Nanobody changes against an Actinomycetota tRNA-binding domain-containing protein

Target sequence: MGVQESPGRLPDVAPADFARLDLRVGRIVEVRDFPTARRPAWRLTIDFGPTIGALTTSAQVTNYPRAELLGRLAIAAINLGVRQIGPVRSECLVLGAVDPDGVVTLLEVPEGTAIGLRIA

Starting nanobody sequence: QVQLQESGGGLVQPGGSLRLSCTASESISSFYAMGWYRQISGKERELVARIYSGGSLTDYSDSVKGRFTITRDNTKNTVYLQMNSLKRGDTAVYYCNAARFRDGETEDIWGQGTQVTVSS

The two are predicted to dock like this:
Amino acid sequence: MGVQESPGRLPDVAPADFARLDLRVGRIVEVRDFPTARRPAWRLTIDFGPTIGALTTSAQVTNYPRAELLGRLAIAAINLGVRQIGPVRSECLVLGAVDPDGVVTLLEVPEGTAIGLRIA
Amino acid sequence: QVQLQESGGGLVQPGGSLRLSCTASESISSFYAMGWYRQISGKERELVARIYSGGSLTDYSDSVKGRFTITRDNTKNTVYLQMNSLKRGDTAVYYCNAARFRDGETEDIWGQGTQVTVSS
Repeated sequence: MGVQESPGRLPDVAPADFARLDLRVGRIVEVRDFPTARRPAWRLTIDFGPTIGALTTSAQVTNYPRAELLGRLAIAAINLGVRQIGPVRSECLVLGAVDPDGVVTLLEVPEGTAIGLRIA
Repeated sequence: QVQLQESGGGLVQPGGSLRLSCTASESISSFYAMGWYRQISGKERELVARIYSGGSLTDYSDSVKGRFTITRDNTKNTVYLQMNSLKRGDTAVYYCNAARFRDGETEDIWGQGTQVTVSS
């Protein structure tokens, strides 16, 4: 029985390196079209609670209809800096699992999880 | 019921400046975004500037970039639009907008509008 050909384990990092990522629970409060995107994408506004506020991003999650995204809890990295993506700036990165076809399955937390909580 | 009170419109010569103010009847921290839209006679309402509650980013239409600045003062529940180097093409009714997510849907709240006229 042979070893599968999927990508192998990434090299180790220090636990302190992981702790420097600021991963938060947020709620998607706005889903806008992004017709100029090079790959199909939504523009999302995500509310991370009163301390952080709402941030904007683009995400290649058009496999989710607008109705399934609006109001959904999401997990995002919020301290990767501002990135320019075409005419749009992204302030956070929404996390998901990417299959070999490039389809994203969003990470989830149970409904009722408090907005703004840090992921450790 | 949230009310948005606009002020600061008026008649100004080309090259002049105006500062619009929009004060909300409740804390603006409950809105993920606030902004200014304008309606030039005979055209659809268009975005001028938008500010997000958590972001260091603001959205500006291309036609006003470098001339207009949107700012927010949470302690006064007020959003400002500083309009410099005004042109005849900036003549429009300017509307304040506040957006929040409530009961599973995005809610947009609009002011009554304030006229800005740029004429010699």

The site on this tRNA-binding domain-containing protein comprised strand residues R27 to E30, T45, D47, G49, A54 to T56, G71 and R89, and loop residues P50, G53, L70, E91 and E111. At the start, nanobody Y32 lay against target V29, Y52 against target T45, and F101 across target R27, V29, L70 and G71. Nanobody R50 and D59 formed salt bridges with target E30 and R32, respectively.

All structures and binding effects here were computed, and would need confirming by experiment. Each mutant was made from and compared with the parent sequence, meaning the best design up to that point. Changes are always in the nanobody, whose numbering is sequential rather than an antibody scheme.

Mutant 1. S53→D replaced a CDR2 serine that lightly brushed target G53 and A54. Computed binding went down sharply, and the parent sequence was kept. The mutant could not be placed reliably on the target. Aspartate may have been repelled by the nearby target D47, or been too large for the space.

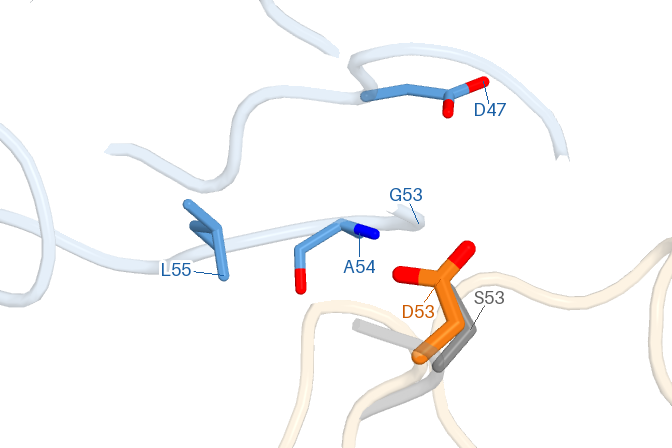
S53→D on the parent's pose near target D47, G53, A54 and L55, with the old side chain gray, the new one orange and target residues blue. The close-ups each come from a single predicted structure, whose polar contacts are dashed; the discussion ignores those that don't recur across predictions.

Mutant 2. Y52→Q changed the CDR2 tyrosine resting on target T45. Computed binding stayed about level, and the change was not adopted. Glutamine hydrogen-bonded to target T56 and the backbone of target A54. These polar contacts apparently made up for the lost ring without improving on it.

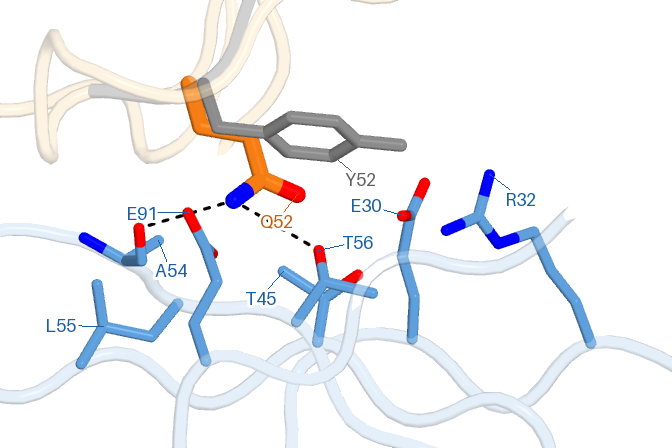
Y52→Q with target T45, A54 and T56.

Mutant 3. G55→M added a side chain at a CDR2 glycine with no lasting target contact. The mutant was expected to be a much weaker binder and was dropped. No dependable binding arrangement emerged. Glycine allows backbone angles that other residues resist, so the loop may have needed its flexibility or its small size.

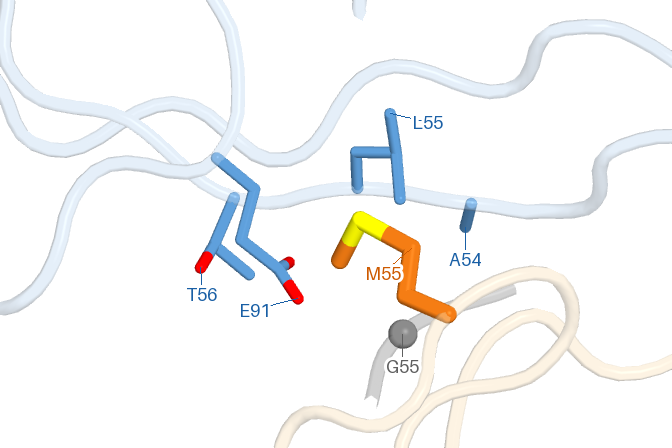
G55→M on the parent's pose, beside target A54, L55, T56 and E91.

Mutant 4. F101→V shortened the CDR3 residue that covered target R27, V29, L70 and G71. This was predicted to destabilize the complex severely, so F101 stayed. The mutant's position on the target was uncertain. Valine is also hydrophobic, but probably could not span a patch that suited a broad, flat ring.

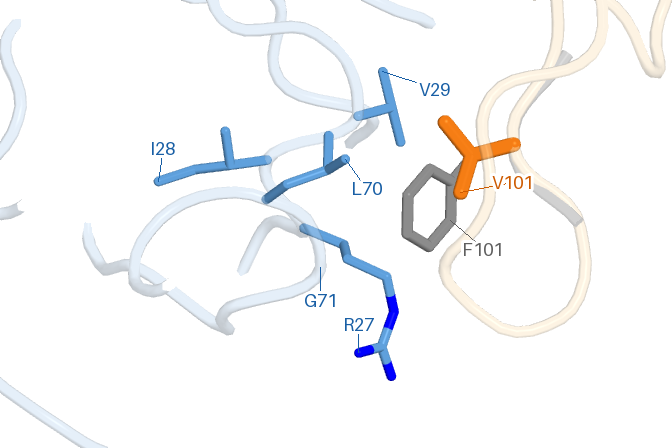
F101→V on the parent's pose, facing target R27, V29, L70 and G71.

Mutant 5. G55→K put a long, positive side chain on the CDR2 glycine that made no regular contact with the target. Computed binding went down, though less than with methionine, and the glycine was retained. Again the model gave no trustworthy placement. The nearby target E91 may have made lysine less costly, but both results suggested that a long side chain was unwelcome here.

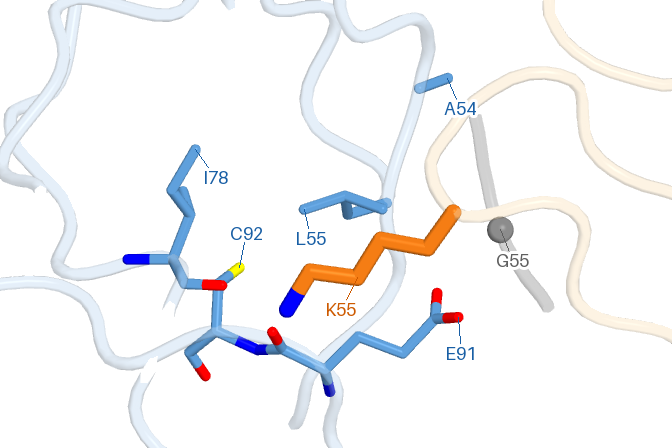
G55→K on the parent's pose, near target A54, L55 and E91.

Mutant 6. Y32→F/S53→I removed the hydroxyl from the CDR1 tyrosine on target V29 and enlarged the serine that grazed target G53 and A54. A much weaker binder was expected, and neither change was kept. The complex could not be modelled with confidence. Losing either hydroxyl, or crowding CDR2 with a branched side chain, could have been responsible.

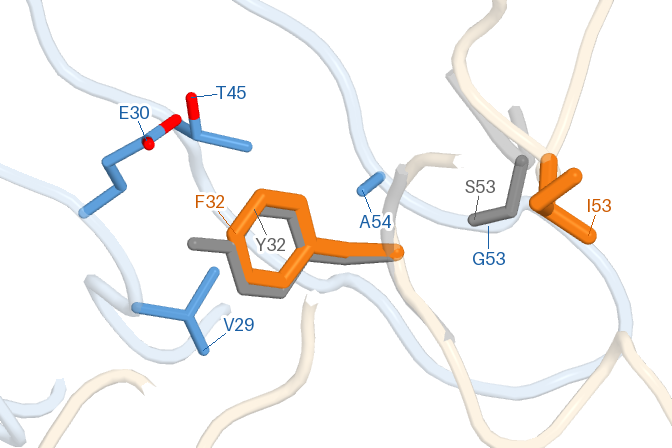
Y32→F/S53→I on the parent's pose, with target V29, E30, T45, G53 and A54.

Mutant 7. R50→W replaced the CDR2 arginine that formed a salt bridge with target E30. Computed binding fell steeply, leaving the parent sequence in place. No convincing docked structure was found. Tryptophan has no charge to offer a glutamate, and its rigid bulk may have added to the cost.

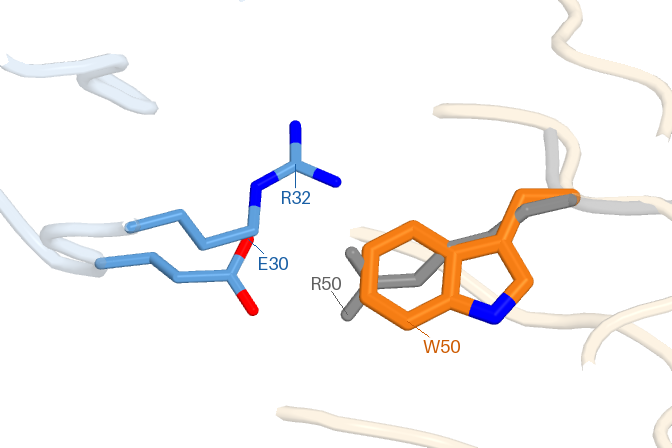
R50→W on the parent's pose, next to target E30 and R32.

Mutant 8. Y52→F took the hydroxyl off the CDR2 ring lying on target T45. The change was predicted to stabilize the complex, and this mutant became the parent sequence. Phenylalanine kept the T45 contact and also lay against target T56. The threonine methyl groups plausibly favored a nonpolar ring, which had no hydroxyl to strip of water. Since glutamine had matched tyrosine, a ring was helpful in this form but not indispensable.

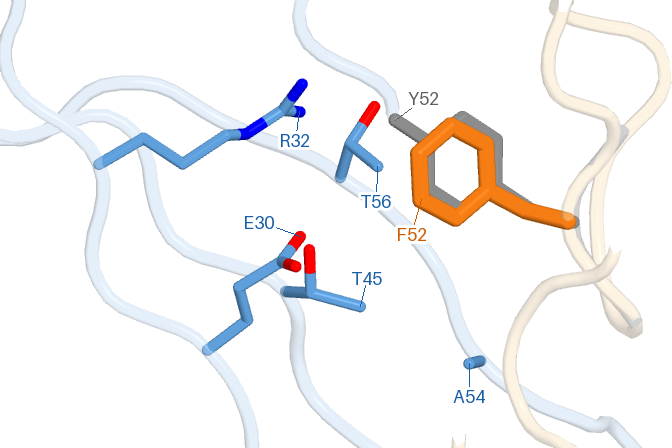
Y52→F with target T45, A54 and T56.

Mutant 9. R50→K exchanged one positive residue for another where arginine paired with target E30 and also sat near the like-charged target R32. The mutant was expected to be a weaker binder and was set aside. Lysine preserved the salt bridge, but nanobody T106 lost its hydrogen bond to the backbone of target V29. Charge alone seemed insufficient: arginine's longer reach and broader tip may have positioned the nanobody better.

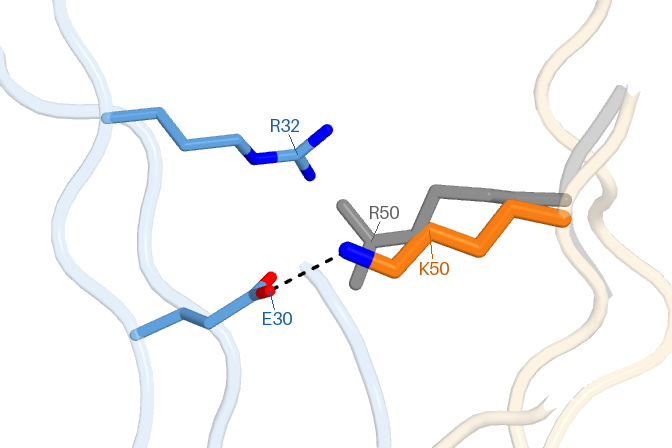
R50→K beside target E30 and R32.

Mutant 10. L57→Y/T106→L altered a CDR2 leucine touching target V82, R89 and E91, and the CDR3 threonine bonded to the backbone of target V29. Together they were predicted to destabilize the complex greatly, and both were discarded. The mutant had no well-defined placement. Tyrosine may have been too bulky, and leucine could not make threonine's side-chain hydrogen bond, but the two effects could not be separated.

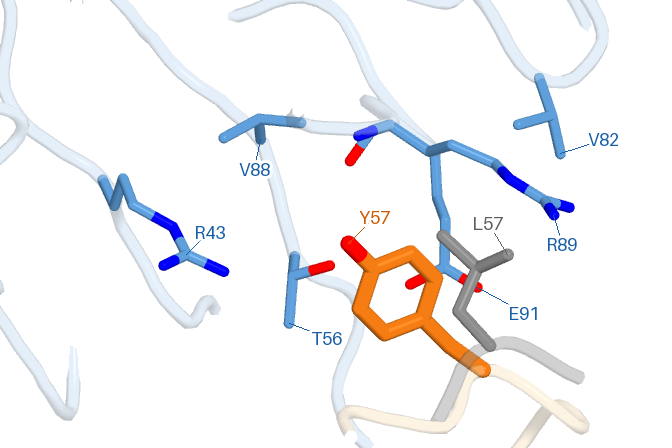
L57→Y on the parent's pose, among target T56, V82, R89 and E91.

Mutant 11. R50→Y put a neutral aromatic residue in place of the arginine paired with target E30 and close to target R32. Computed binding went down a long way, and R50 remained. As with tryptophan, the model could not settle on a complex. Any relief from repulsion by R32 was apparently outweighed by losing the salt bridge.

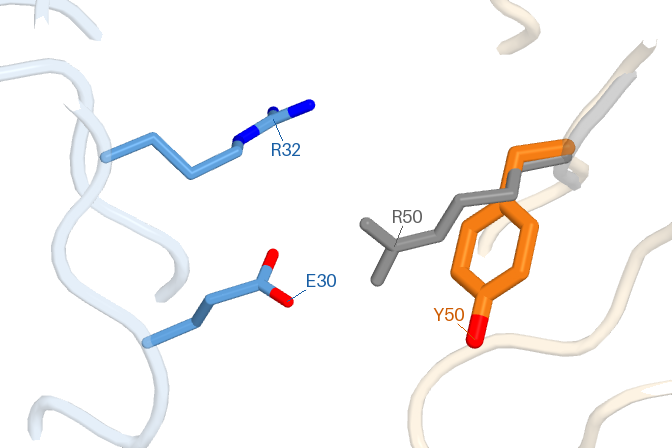
R50→Y on the parent's pose, near target E30 and R32.

Mutant 12. S29→N/T106→Q changed a CDR1 serine with no persistent target contact and the threonine that hydrogen-bonded to the backbone of target V29. Computed binding went up, and both changes entered the parent sequence. The nanobody shifted on the site, with N29 meeting target P50 and Q106 only skimming target L70. Nanobody Y32 left target E30 and T45 for D47, S53 gained a hydrogen bond to that same aspartate, and F52 reached target A54. The gain may have come from this new seating, and could not be credited to either change alone.

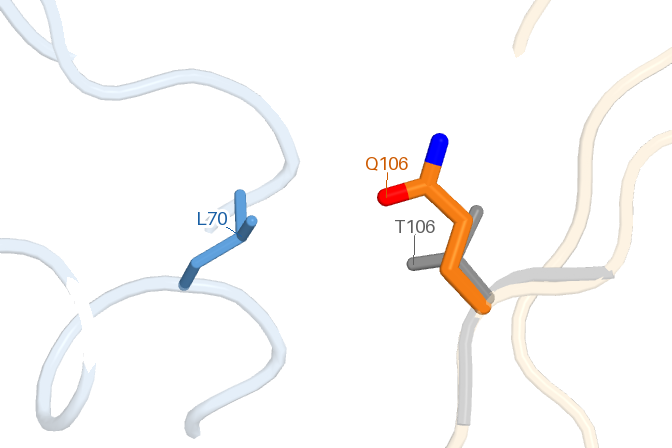
T106→Q near target L70, with the old nanobody laid onto the new pose.

Mutant 13. L57→W enlarged the CDR2 leucine, which now rested on target A54 and T56. This mutant was expected to be a far weaker binder and went no further. Its placement was unreliable. The large indole probably did not fit where leucine lay against the target strand.

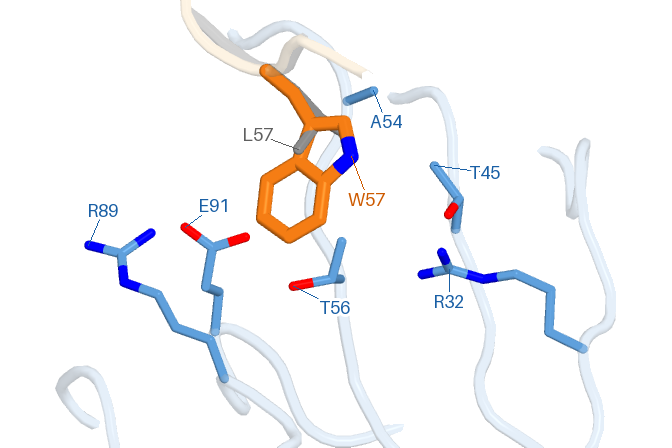
L57→W on the parent's pose, with target A54, T56, R89 and E91.

Mutant 14. Y32→R replaced the CDR1 ring lying against target V29 and D47. The change was predicted to destabilize the complex strongly and was rejected. No credible bound arrangement was obtained. Arginine might in principle have paired with D47, but a flexible, charged chain was probably a poor cover for the hydrophobic V29.

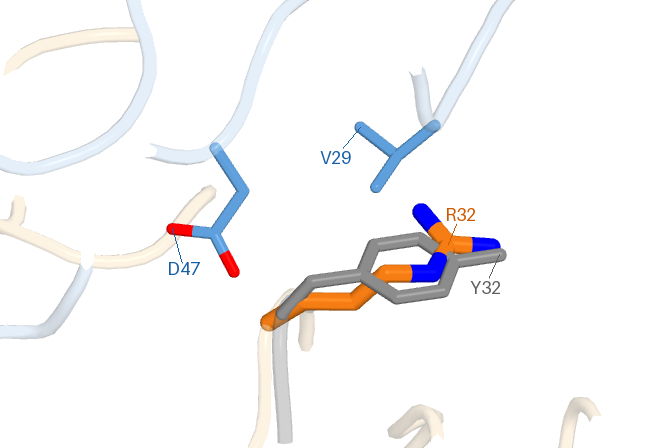
Y32→R with target V29 and D47.

Mutant 15. S56→R lengthened a CDR2 serine that had no consistent contact with the target. A stronger binder was expected, and R56 was carried into the parent sequence. Arginine formed a salt bridge with target E91 and a hydrogen bond to the backbone of target A54. These new links seemingly outweighed its closeness to the positive target R89 and the loss of contact between nanobody L57 and target A54.

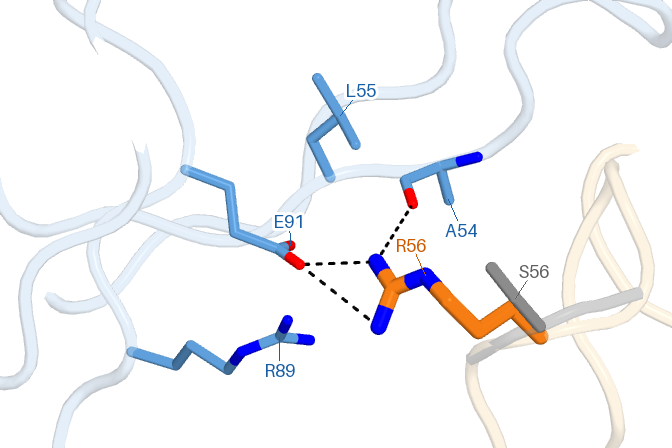
S56→R among target A54, L55, R89 and E91.

Mutant 16. L57→Q/F101→R made two hydrophobic residues polar: the leucine on target T56 and the phenylalanine over target R27, V29, L70 and G71. Computed binding went down heavily, so the parent sequence stood. The mutant could not be docked with any certainty. Arginine would have brought a positive charge to a largely nonpolar patch beside R27, although the leucine change may also have contributed.

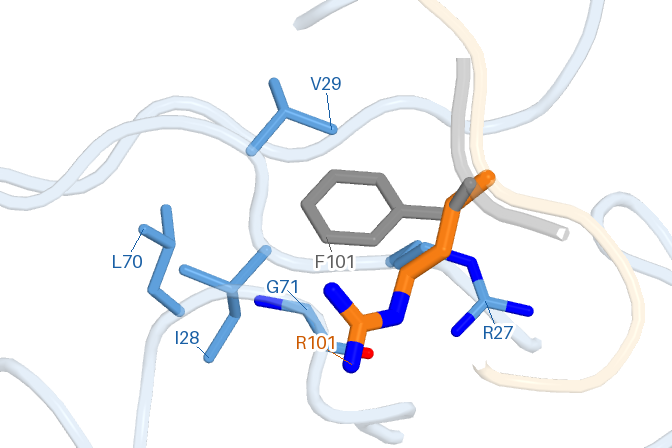
F101→R on the parent's pose, facing target R27, V29, L70 and G71.

Mutant 17. L57→N/G104→F changed the leucine on target T56 and a CDR3 glycine whose backbone hydrogen-bonded to target E111. The pair was predicted to destabilize the complex considerably and was not kept. N57 hydrogen-bonded to target R89, E91 and the A54 backbone, while F104 lay against target E111 without the former bond. Nanobody R56 lost its own bond to A54, and R50 came close to the like-charged target R32. N57 may simply have displaced R56, but the contacts did not clearly explain so large a drop.

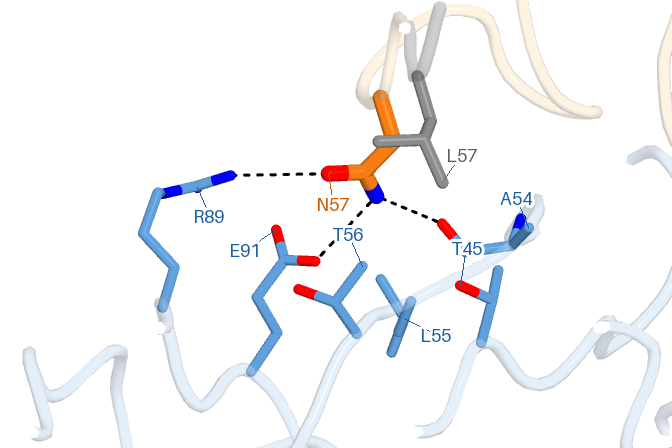
L57→N with target A54, T56, R89 and E91.

Mutant 18. Y32→N put a small amide in place of the ring touching target V29 and D47. The mutant was expected to be a weaker binder, and Y32 was retained. Asparagine still touched V29 and made a hydrogen bond to D47. That bond apparently did not repay the loss of the ring's broad surface, a reading that also fitted the arginine result.

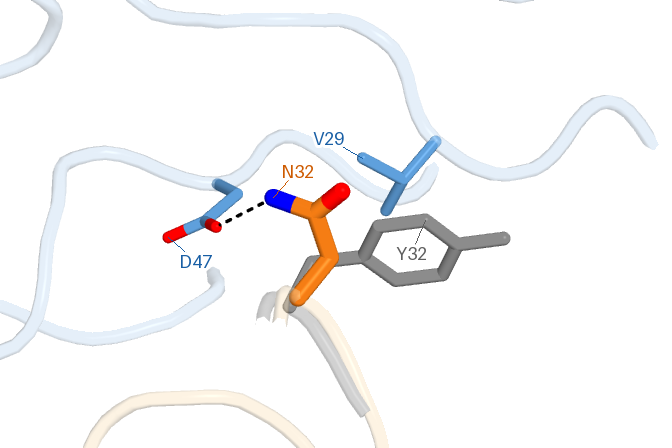
Y32→N beside target V29 and D47.

The best design overall was mutant 15, which carried S29→N/Y52→F/S56→R/T106→Q. It was expected to be a much stronger binder than the starting nanobody, and its interface was modelled with confidence.

Final nanobody sequence: QVQLQESGGGLVQPGGSLRLSCTASESINSFYAMGWYRQISGKERELVARIFSGGRLTDYSDSVKGRFTITRDNTKNTVYLQMNSLKRGDTAVYYCNAARFRDGEQEDIWGQGTQVTVSS

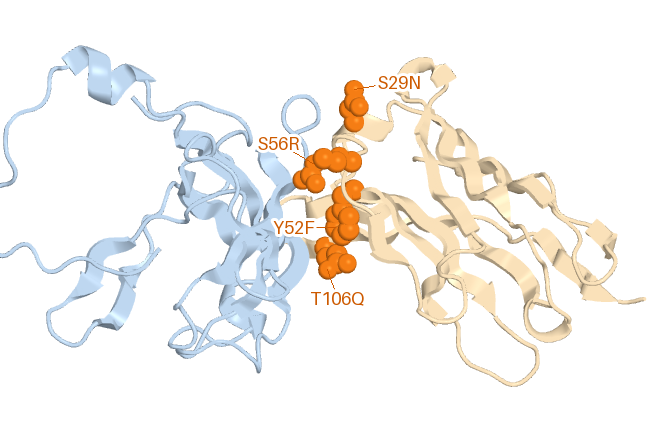
The whole final complex, with the target pale blue, the nanobody pale orange and side chains that differ from the start as orange spheres.

The predictions favored aromatic rings on the target's nonpolar surfaces: nanobody F101 over target R27, V29, L70 and G71, Y32 on target V29 and D47, and F52 on target T45 and A54. They also favored arginines facing the two glutamates, with nanobody R50 at target E30, where even lysine fell short, and R56 at target E91.

Between these anchors, the models preferred small or medium side chains. Nanobody S53 hydrogen-bonded to target D47 and the backbones of target G49 and A54, while L57 rested on target T56 and G55 was best left as glycine. At the edges, nanobody N29 met target P50, having been tested only together with Q106, and the G104 backbone bonded to target E111. Nanobody D59 ended up near the like-charged target E30 and was never varied.

The computed results argued against an acid at nanobody position 53, long side chains at 55, aromatic residues at 50 and tryptophan at 57. They also disfavored trading the ring at 32 for arginine or asparagine, or the ring at 101 for valine. New hydrogen bonds did not by themselves improve predicted binding when they came at the expense of a ring or leucine already lying against the target.